A nanobody against a DUF3892 domain-containing protein

A tryptophan, with a methionine as its neighbour in the chain, lay at the centre of the site that a nanobody (VHH) occupied on a DUF3892 domain-containing protein from Bacteroidota. All structures and outcomes described here came from computation, and none was measured in the laboratory.

Target sequence: MTFKHQVHCVILKEIAGQKVLTHICGKNQKGEMWNIGIEQAASGIATGMWEFFIVHDSKHIPLEFAQTEIGISLTTSGTPQNLLLELTPCNIL

Starting nanobody: QVQLVESGGGLVQAGGSLRLSCAVSGRTSSIFSMGWFRQAPGKEREFVAGIIWGGGLPYVADSAKGRFTISRDNAKNSVYLQMDSLKPEDTALYYCAASKSESVLLLPRAEGYDYWGQGTQVTVSS

In silico complex, binder last:
Amino acid sequence: MTFKHQVHCVILKEIAGQKVLTHICGKNQKGEMWNIGIEQAASGIATGMWEFFIVHDSKHIPLEFAQTEIGISLTTSGTPQNLLLELTPCNIL
Amino acid sequence: QVQLVESGGGLVQAGGSLRLSCAVSGRTSSIFSMGWFRQAPGKEREFVAGIIWGGGLPYVADSAKGRFTISRDNAKNSVYLQMDSLKPEDTALYYCAASKSESVLLLPRAEGYDYWGQGTQVTVSS
């Protein structure tokens, strides 16, 4: 049983001059915003509980693990890279 | 301690709707997720829908997808299960449950939940 969710925006935090992804966010079928921290999202991907994706050029692009200097994070699969960081910040919405 | 009290069950005709409520009290800051389970006579307890408490991310079982919607109201410390297009097969005792575990592995399973309500009966007639 894998629950699939579209990511619409992200929450970034500046740490030591770098933007660090802390949350991914989306909307449920009623348009209500949800969010989840990177650690729980990554754990759910690793265990097969969740699949997260963005829509870019009418294609679903799944998220996968990314290694950073501060630990596990998320990125879009394949090419182009870094599409997740180009989303609108959730704190504006 | 967390206490959970379900309400909203009852008798309804097939095709009808019900909204179940779960009032949450006690140390609610320790809750990671909330879930609805159901148990029909002679069957094991079955996961229906859950929601991550802090962020509101829902996760709905395939049997309920499209018909049932889980939501929360943090101001009222409540979780709701809106049940539409009800079928006789939905007849069961419905339980609200809460998990303290930040591990997501067991969230669709009863073993992942630490606190349980007493249940509310839903009966769907033909």

Residues are numbered sequentially along each chain, without an antibody numbering scheme. The tryptophan was target W50, and the nanobody met it with I52 and L57 of CDR2 and V104 of CDR3. Binder Y59, L107 and P108 gathered around target M49, while binder F32 and L105 touched Q40 and T47 on a target helix. Each variant was made from the current lead, initially this design, and compared with it.

The variant L57->I/V104->S was far less likely to bind, by the model. Binder L57 had nestled among target H5, W34, I36, W50 and F52, and V104 had rested against target S43 and W50. Isoleucine moved a branch closer to the backbone, and serine gave up nonpolar surface. The variant could not be placed reliably on the target, and the two effects could not be separated.

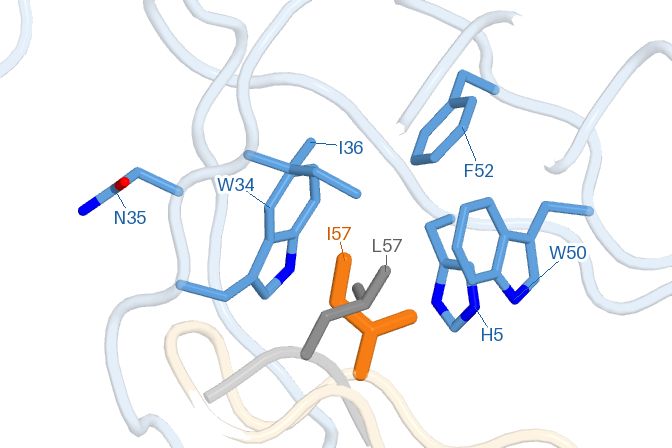
L57->I, with the old side chain in gray, the new one in orange, and target H5, W34, I36, W50 and F52 in blue. In every panel, a dashed line is a polar contact in that particular model; the text goes by what most predictions agree on, which may be fewer bonds.

F32->Y/I52->W was predicted to impair binding severely. In CDR1, F32 had lain against target Q40, while binder I52 had touched target W50. The replacements added a hydroxyl to the first and a large double ring to the second. Crowding beside W50 was a plausible cause, although no dependable structure emerged to show it.

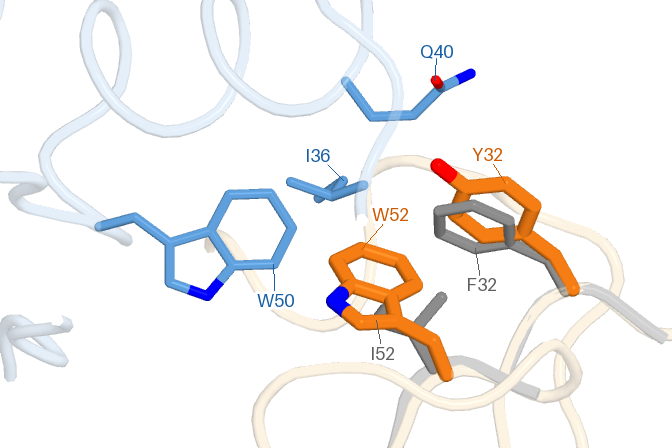
I52->W and F32->Y laid onto the earlier pose, near target I36, Q40 and W50.

With I52->Y alone, the modelled interaction became much weaker. The nanobody no longer had a well-defined position on the target. This suggested that the space beside target W50 suited a compact aliphatic side chain better than a long, rigid aromatic one.

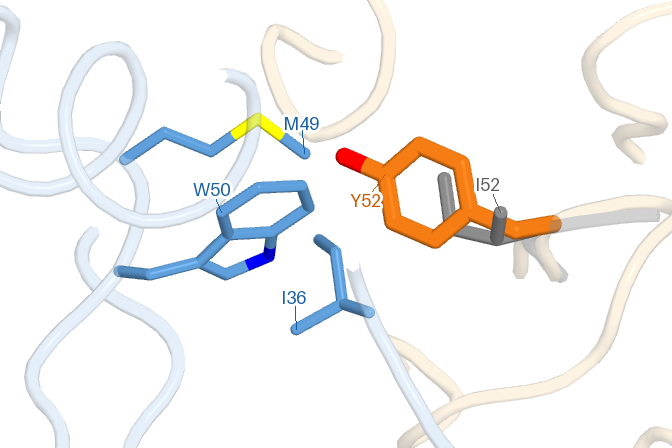
I52->Y laid onto the earlier pose, beside target I36, M49 and W50.

F32->Y/L57->Y was expected to reduce affinity greatly. Nothing reliable took the place of the old contacts with target Q40 and the cluster around target W34 and W50. An aromatic lining does not necessarily leave room for another ring, and tyrosine may have been too large at position 57. F32->Y was never tried alone, so its share remained unknown.

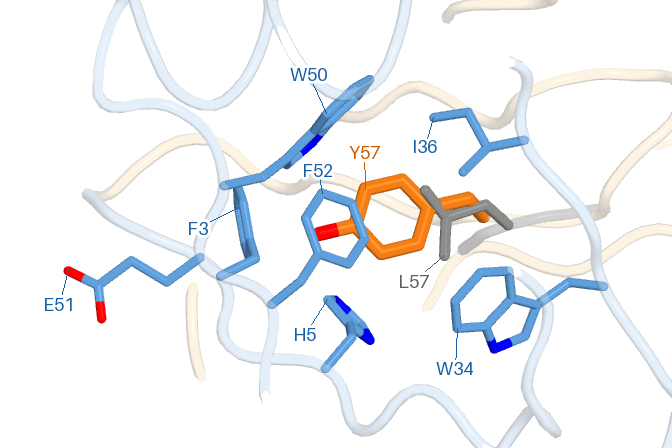
L57->Y among target F3, H5, W34, I36, W50 and F52.

L57->M/L107->F was predicted to be very harmful. Methionine offered the target's W34 and W50 a flexible, unbranched chain, while phenylalanine enlarged a CDR3 residue that had leaned on target M49. Both positions stayed hydrophobic, yet the model found no convincing complex, which suggested that shape mattered at one or both.

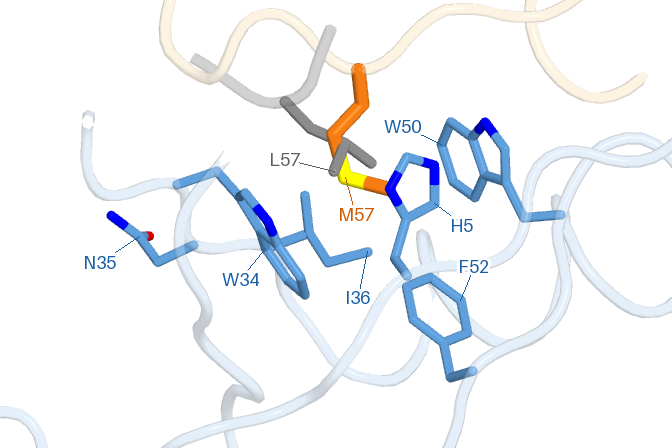
L57->M with target H5, W34, I36, W50 and F52.

L57->I on its own made the nanobody far less likely to bind, by the model. The leucine's packing in the target's aromatic cluster gave way to an uncertain arrangement. Because the two residues are isomers, branching was a likelier cause than size, at least with the neighbouring residues of the starting design.

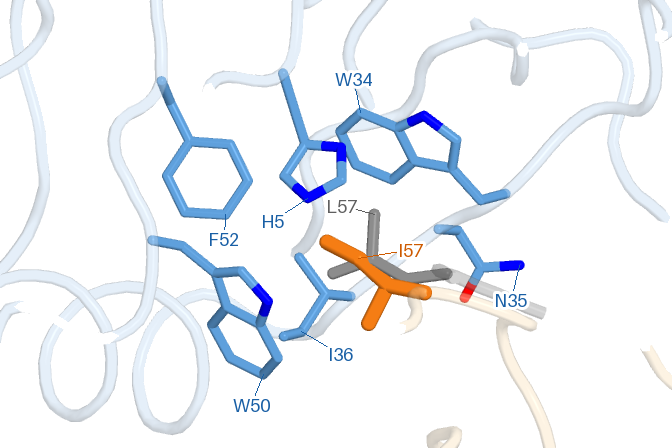
The single replacement L57->I, surrounded by target H5, W34, I36, W50 and F52.

The modelled interaction weakened sharply with P58->Y/V104->L. In CDR2, P58 had only grazed target H5, whereas binder V104 had sat against target S43 and W50. Losing proline may have loosened the backbone beside L57, or leucine may have crowded the target helix. Without a trustworthy structure, neither explanation could be preferred.

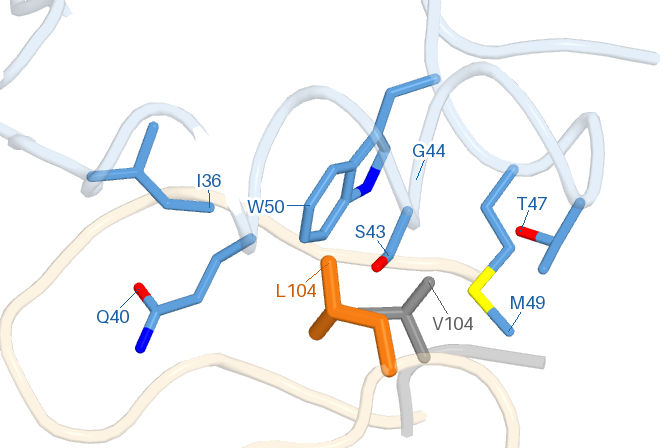
V104->L near target Q40, S43, T47, M49 and W50.

P58->D/E102->N was predicted to impair binding. Binder P58 and the CDR3 residue E102 had made only glancing contact with target H5 and Q40, respectively. In the variant, D58 formed a backbone hydrogen bond to target W50, and N102 formed one to target Q40. These added bonds did not explain the decline, though placing a carboxylate near aromatic side chains might have carried a desolvation cost.

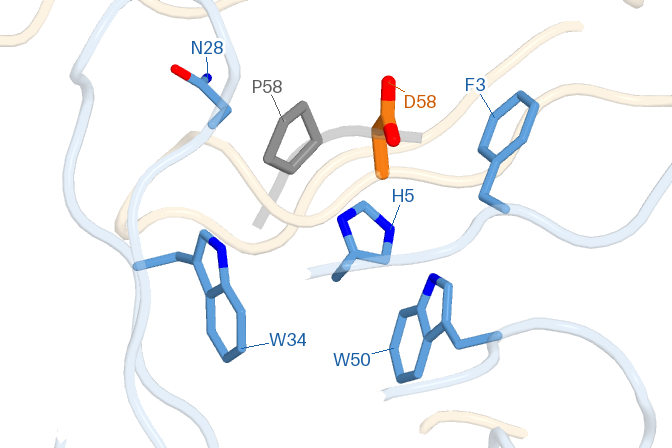
P58->D with target F3, H5, N28, W34 and W50.

A large loss of affinity was expected from Y59->L/P108->I. Y59 in CDR2 and P108 in CDR3 had both pressed against target M49, and their successors could not be located with confidence. Removing a broad aromatic face and a backbone constraint together may have undone that edge of the interface.

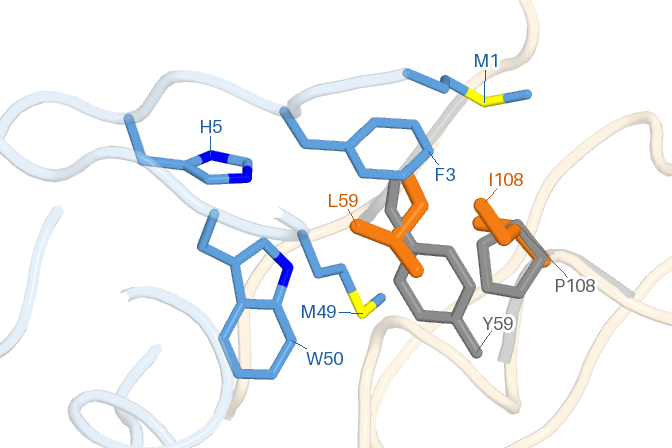
Y59->L and P108->I laid onto the earlier pose, near target F3, M49 and W50.

G55->I/E102->N was predicted to be strongly harmful. The backbone of G55 in CDR2 had been hydrogen-bonded to that of target N35, and the variant had no settled binding mode. Glycine can adopt conformations that isoleucine resists. Since E102->N had also appeared in a variant that kept a defined pose, suspicion fell mainly on the loss of glycine.

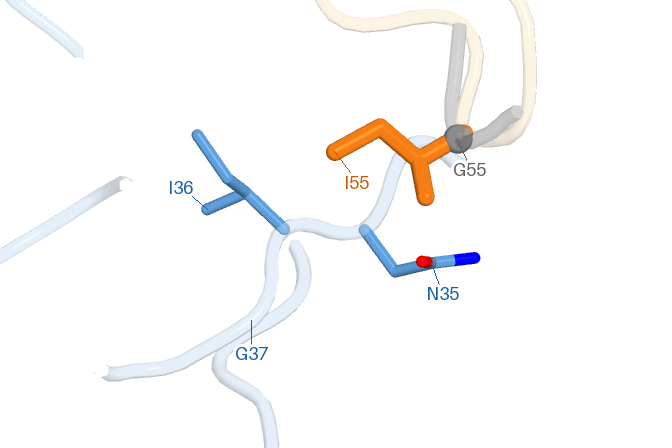
G55->I laid onto the earlier pose, next to target N35, I36 and G37.

I52->L/G54->D was predicted to improve binding, and this variant became the current lead. L52 kept the contact with target W50 and also reached target I36. D54 brushed target N35, whereas the glycine had had no steady partner. Elsewhere, binder P108 and the framework residue F47 gained contact with target F3, and binder P58 with target W34, while binder F32 lost target Q40 and binder L57 lost target I36. Leucine appeared to fit where the aromatic residues had not, perhaps letting the nanobody settle differently, but neither replacement was tested alone.

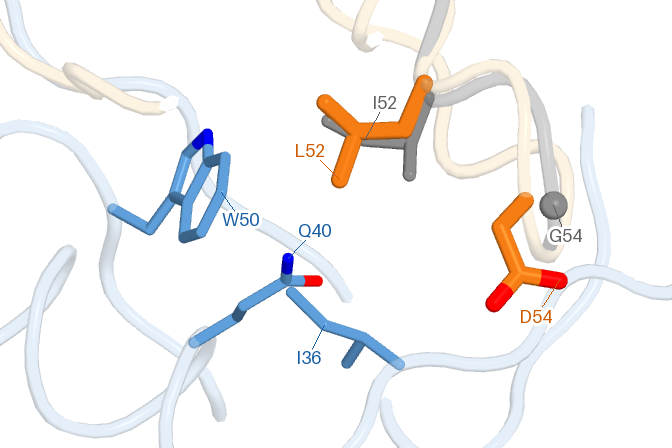
I52->L and G54->D with target I36, Q40 and W50.

On this new lead, Y59->R weakened the modelled interaction. Binder Y59 had by then been resting on target F3. The arginine instead hydrogen-bonded to target N35, including its backbone, and lay against target Q40, with the nanobody in a different orientation. The new polar contacts apparently did not make up for the arrangement that the aromatic ring had supported.

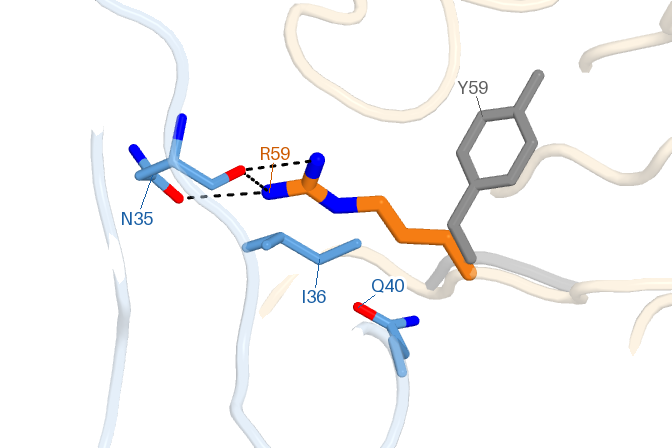
Y59->R, with the old binder laid onto the new pose, near target N35, I36 and Q40.

L57->I/P108->T was expected to enhance affinity, and both replacements joined L52 and D54 in the current lead. I57 retained target H5, W34, W50 and F52 and recovered I36. T108 stayed on target F3 but let go of M49. Binder F32 regained target Q40, P58 gained target H5 and Y59 gained target W50, which binder V104 no longer touched. The same L57->I had been predicted to be very harmful in the starting design, so its effect seemed to depend on context. L52 and D54 may have made room for the different branch, or T108 may have supplied the benefit.

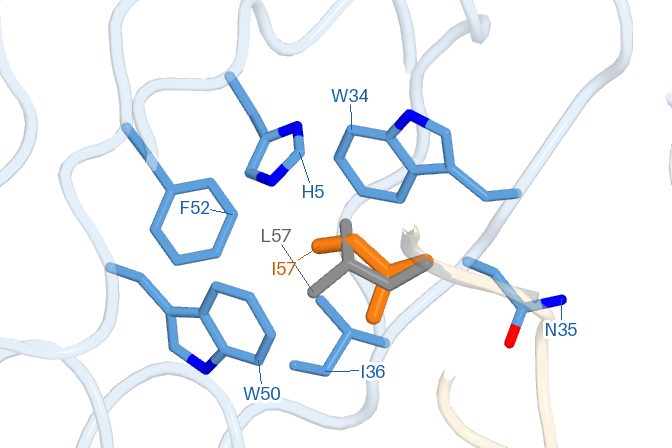
L57->I amid target H5, W34, N35, I36, W50 and F52.

G56->A was predicted to be harmless but brought no clear gain, and it was not kept. Glycine and alanine alike only skimmed target W34 and N35. This CDR2 position seemed to have room for a methyl group without offering it much to pack against.

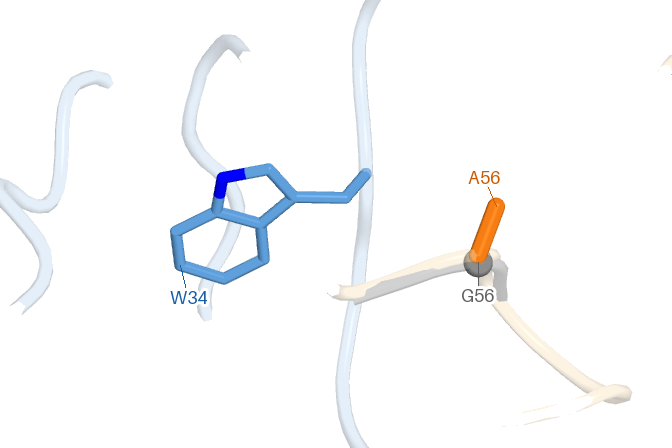
G56->A beside target W34.

By the model, I57->T/Y59->L was much less likely to bind than the current lead. Binder I57 had filled the target's aromatic cluster, and Y59 had spanned target F3, M49 and W50; the variant yielded no credible complex. Threonine would bring a hydroxyl into largely nonpolar surroundings, and leucine lacks the reach of tyrosine. Either could have been responsible, although every variant that removed Y59 had weakened predicted binding.

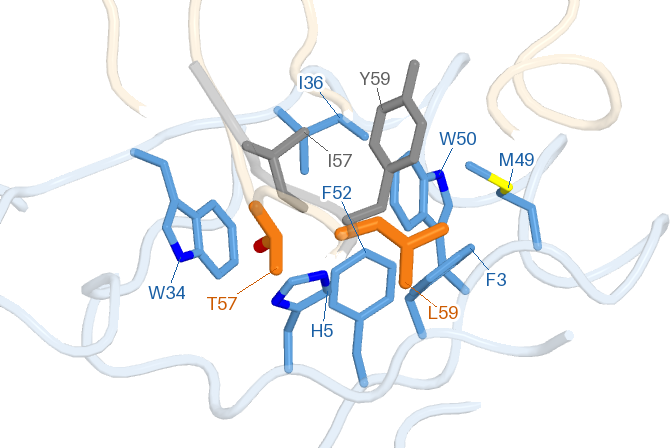
I57->T and Y59->L laid onto the earlier pose, with target F3, W34, M49, W50 and F52.

With V104->T, the modelled interaction grew stronger, and the replacement was carried into the current lead. The valine had been lying against target M49. Threonine preserved that contact and added a hydrogen bond to target T47 on the helix. Having nearly the shape of valine, with a hydroxyl in place of one methyl, it probably gained a polar partner without disturbing the packing. The earlier serine had been paired with a replacement predicted to be harmful by itself, so it was no evidence against a hydroxyl here.

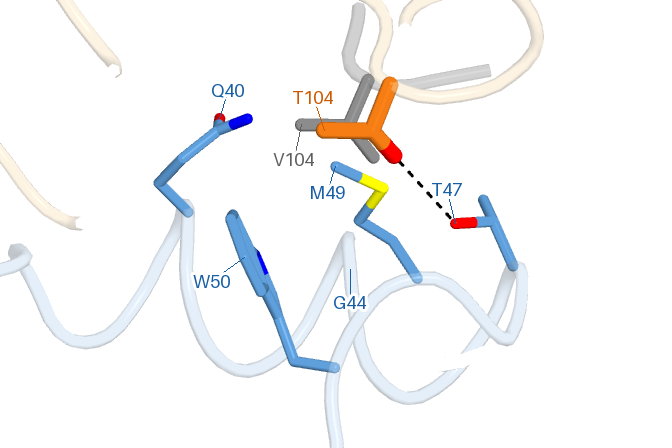
V104->T with target Q40, G44, T47, M49 and W50.

G55->L was predicted to impair binding greatly, leaving the current lead unchanged. The glycine had paired its backbone with that of target N35, but with leucine the nanobody's placement became uncertain. Together with the earlier isoleucine variant, this suggested that a bulky side chain either blocked the close approach of the two backbones or distorted the CDR2 turn.

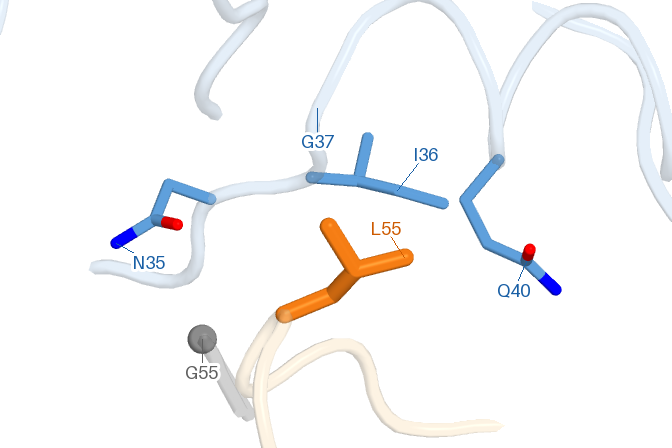
G55->L laid onto the earlier pose, near target N35, I36, G37 and Q40.

The best design overall carried I52->L/G54->D/L57->I/V104->T/P108->T. By the model it was far more likely to bind than the starting nanobody, and its interface was predicted with confidence.

Final nanobody: QVQLVESGGGLVQAGGSLRLSCAVSGRTSSIFSMGWFRQAPGKEREFVAGILWDGGIPYVADSAKGRFTISRDNAKNSVYLQMDSLKPEDTALYYCAASKSESTLLLTRAEGYDYWGQGTQVTVSS

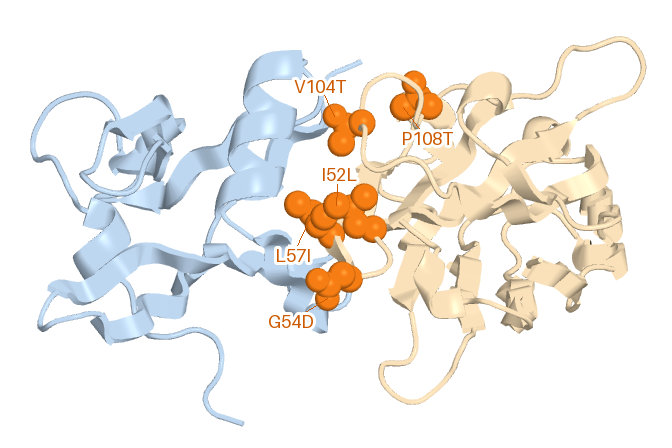
The final complex, with the target in pale blue, the binder in pale orange and the side chains that differ from the start as orange spheres.

For this target, the predictions favored a binder that met the aromatic patch with medium-sized, branched aliphatic residues. Binder L52 lay on target W50, and I57 sat among target H5, W34, I36, W50 and F52, with the choice of leucine or isoleucine at 57 depending on the rest of the sequence. They also favored glycine at binder position 55 for the backbone bond to target N35, proline at 58 against target H5 and W34, and tyrosine at 59 across target F3, M49 and W50.

Around that core, the favored design used a small polar residue, T104, to hydrogen-bond to target T47 while touching M49. Binder L105 and L107 covered those same two residues, F32 met target Q40, and F47 and T108 met target F3. Framework G66 and T69 reached target Q29 and K30, though their importance was untested. The predictions argued against aromatic residues at binder position 52, bulky ones at 55 and the removal of Y59. Less directly, through paired replacements, they also disfavored losing P58 or putting tyrosine, methionine or threonine at 57. An added hydrogen bond was most clearly favored when it left the existing packing in place.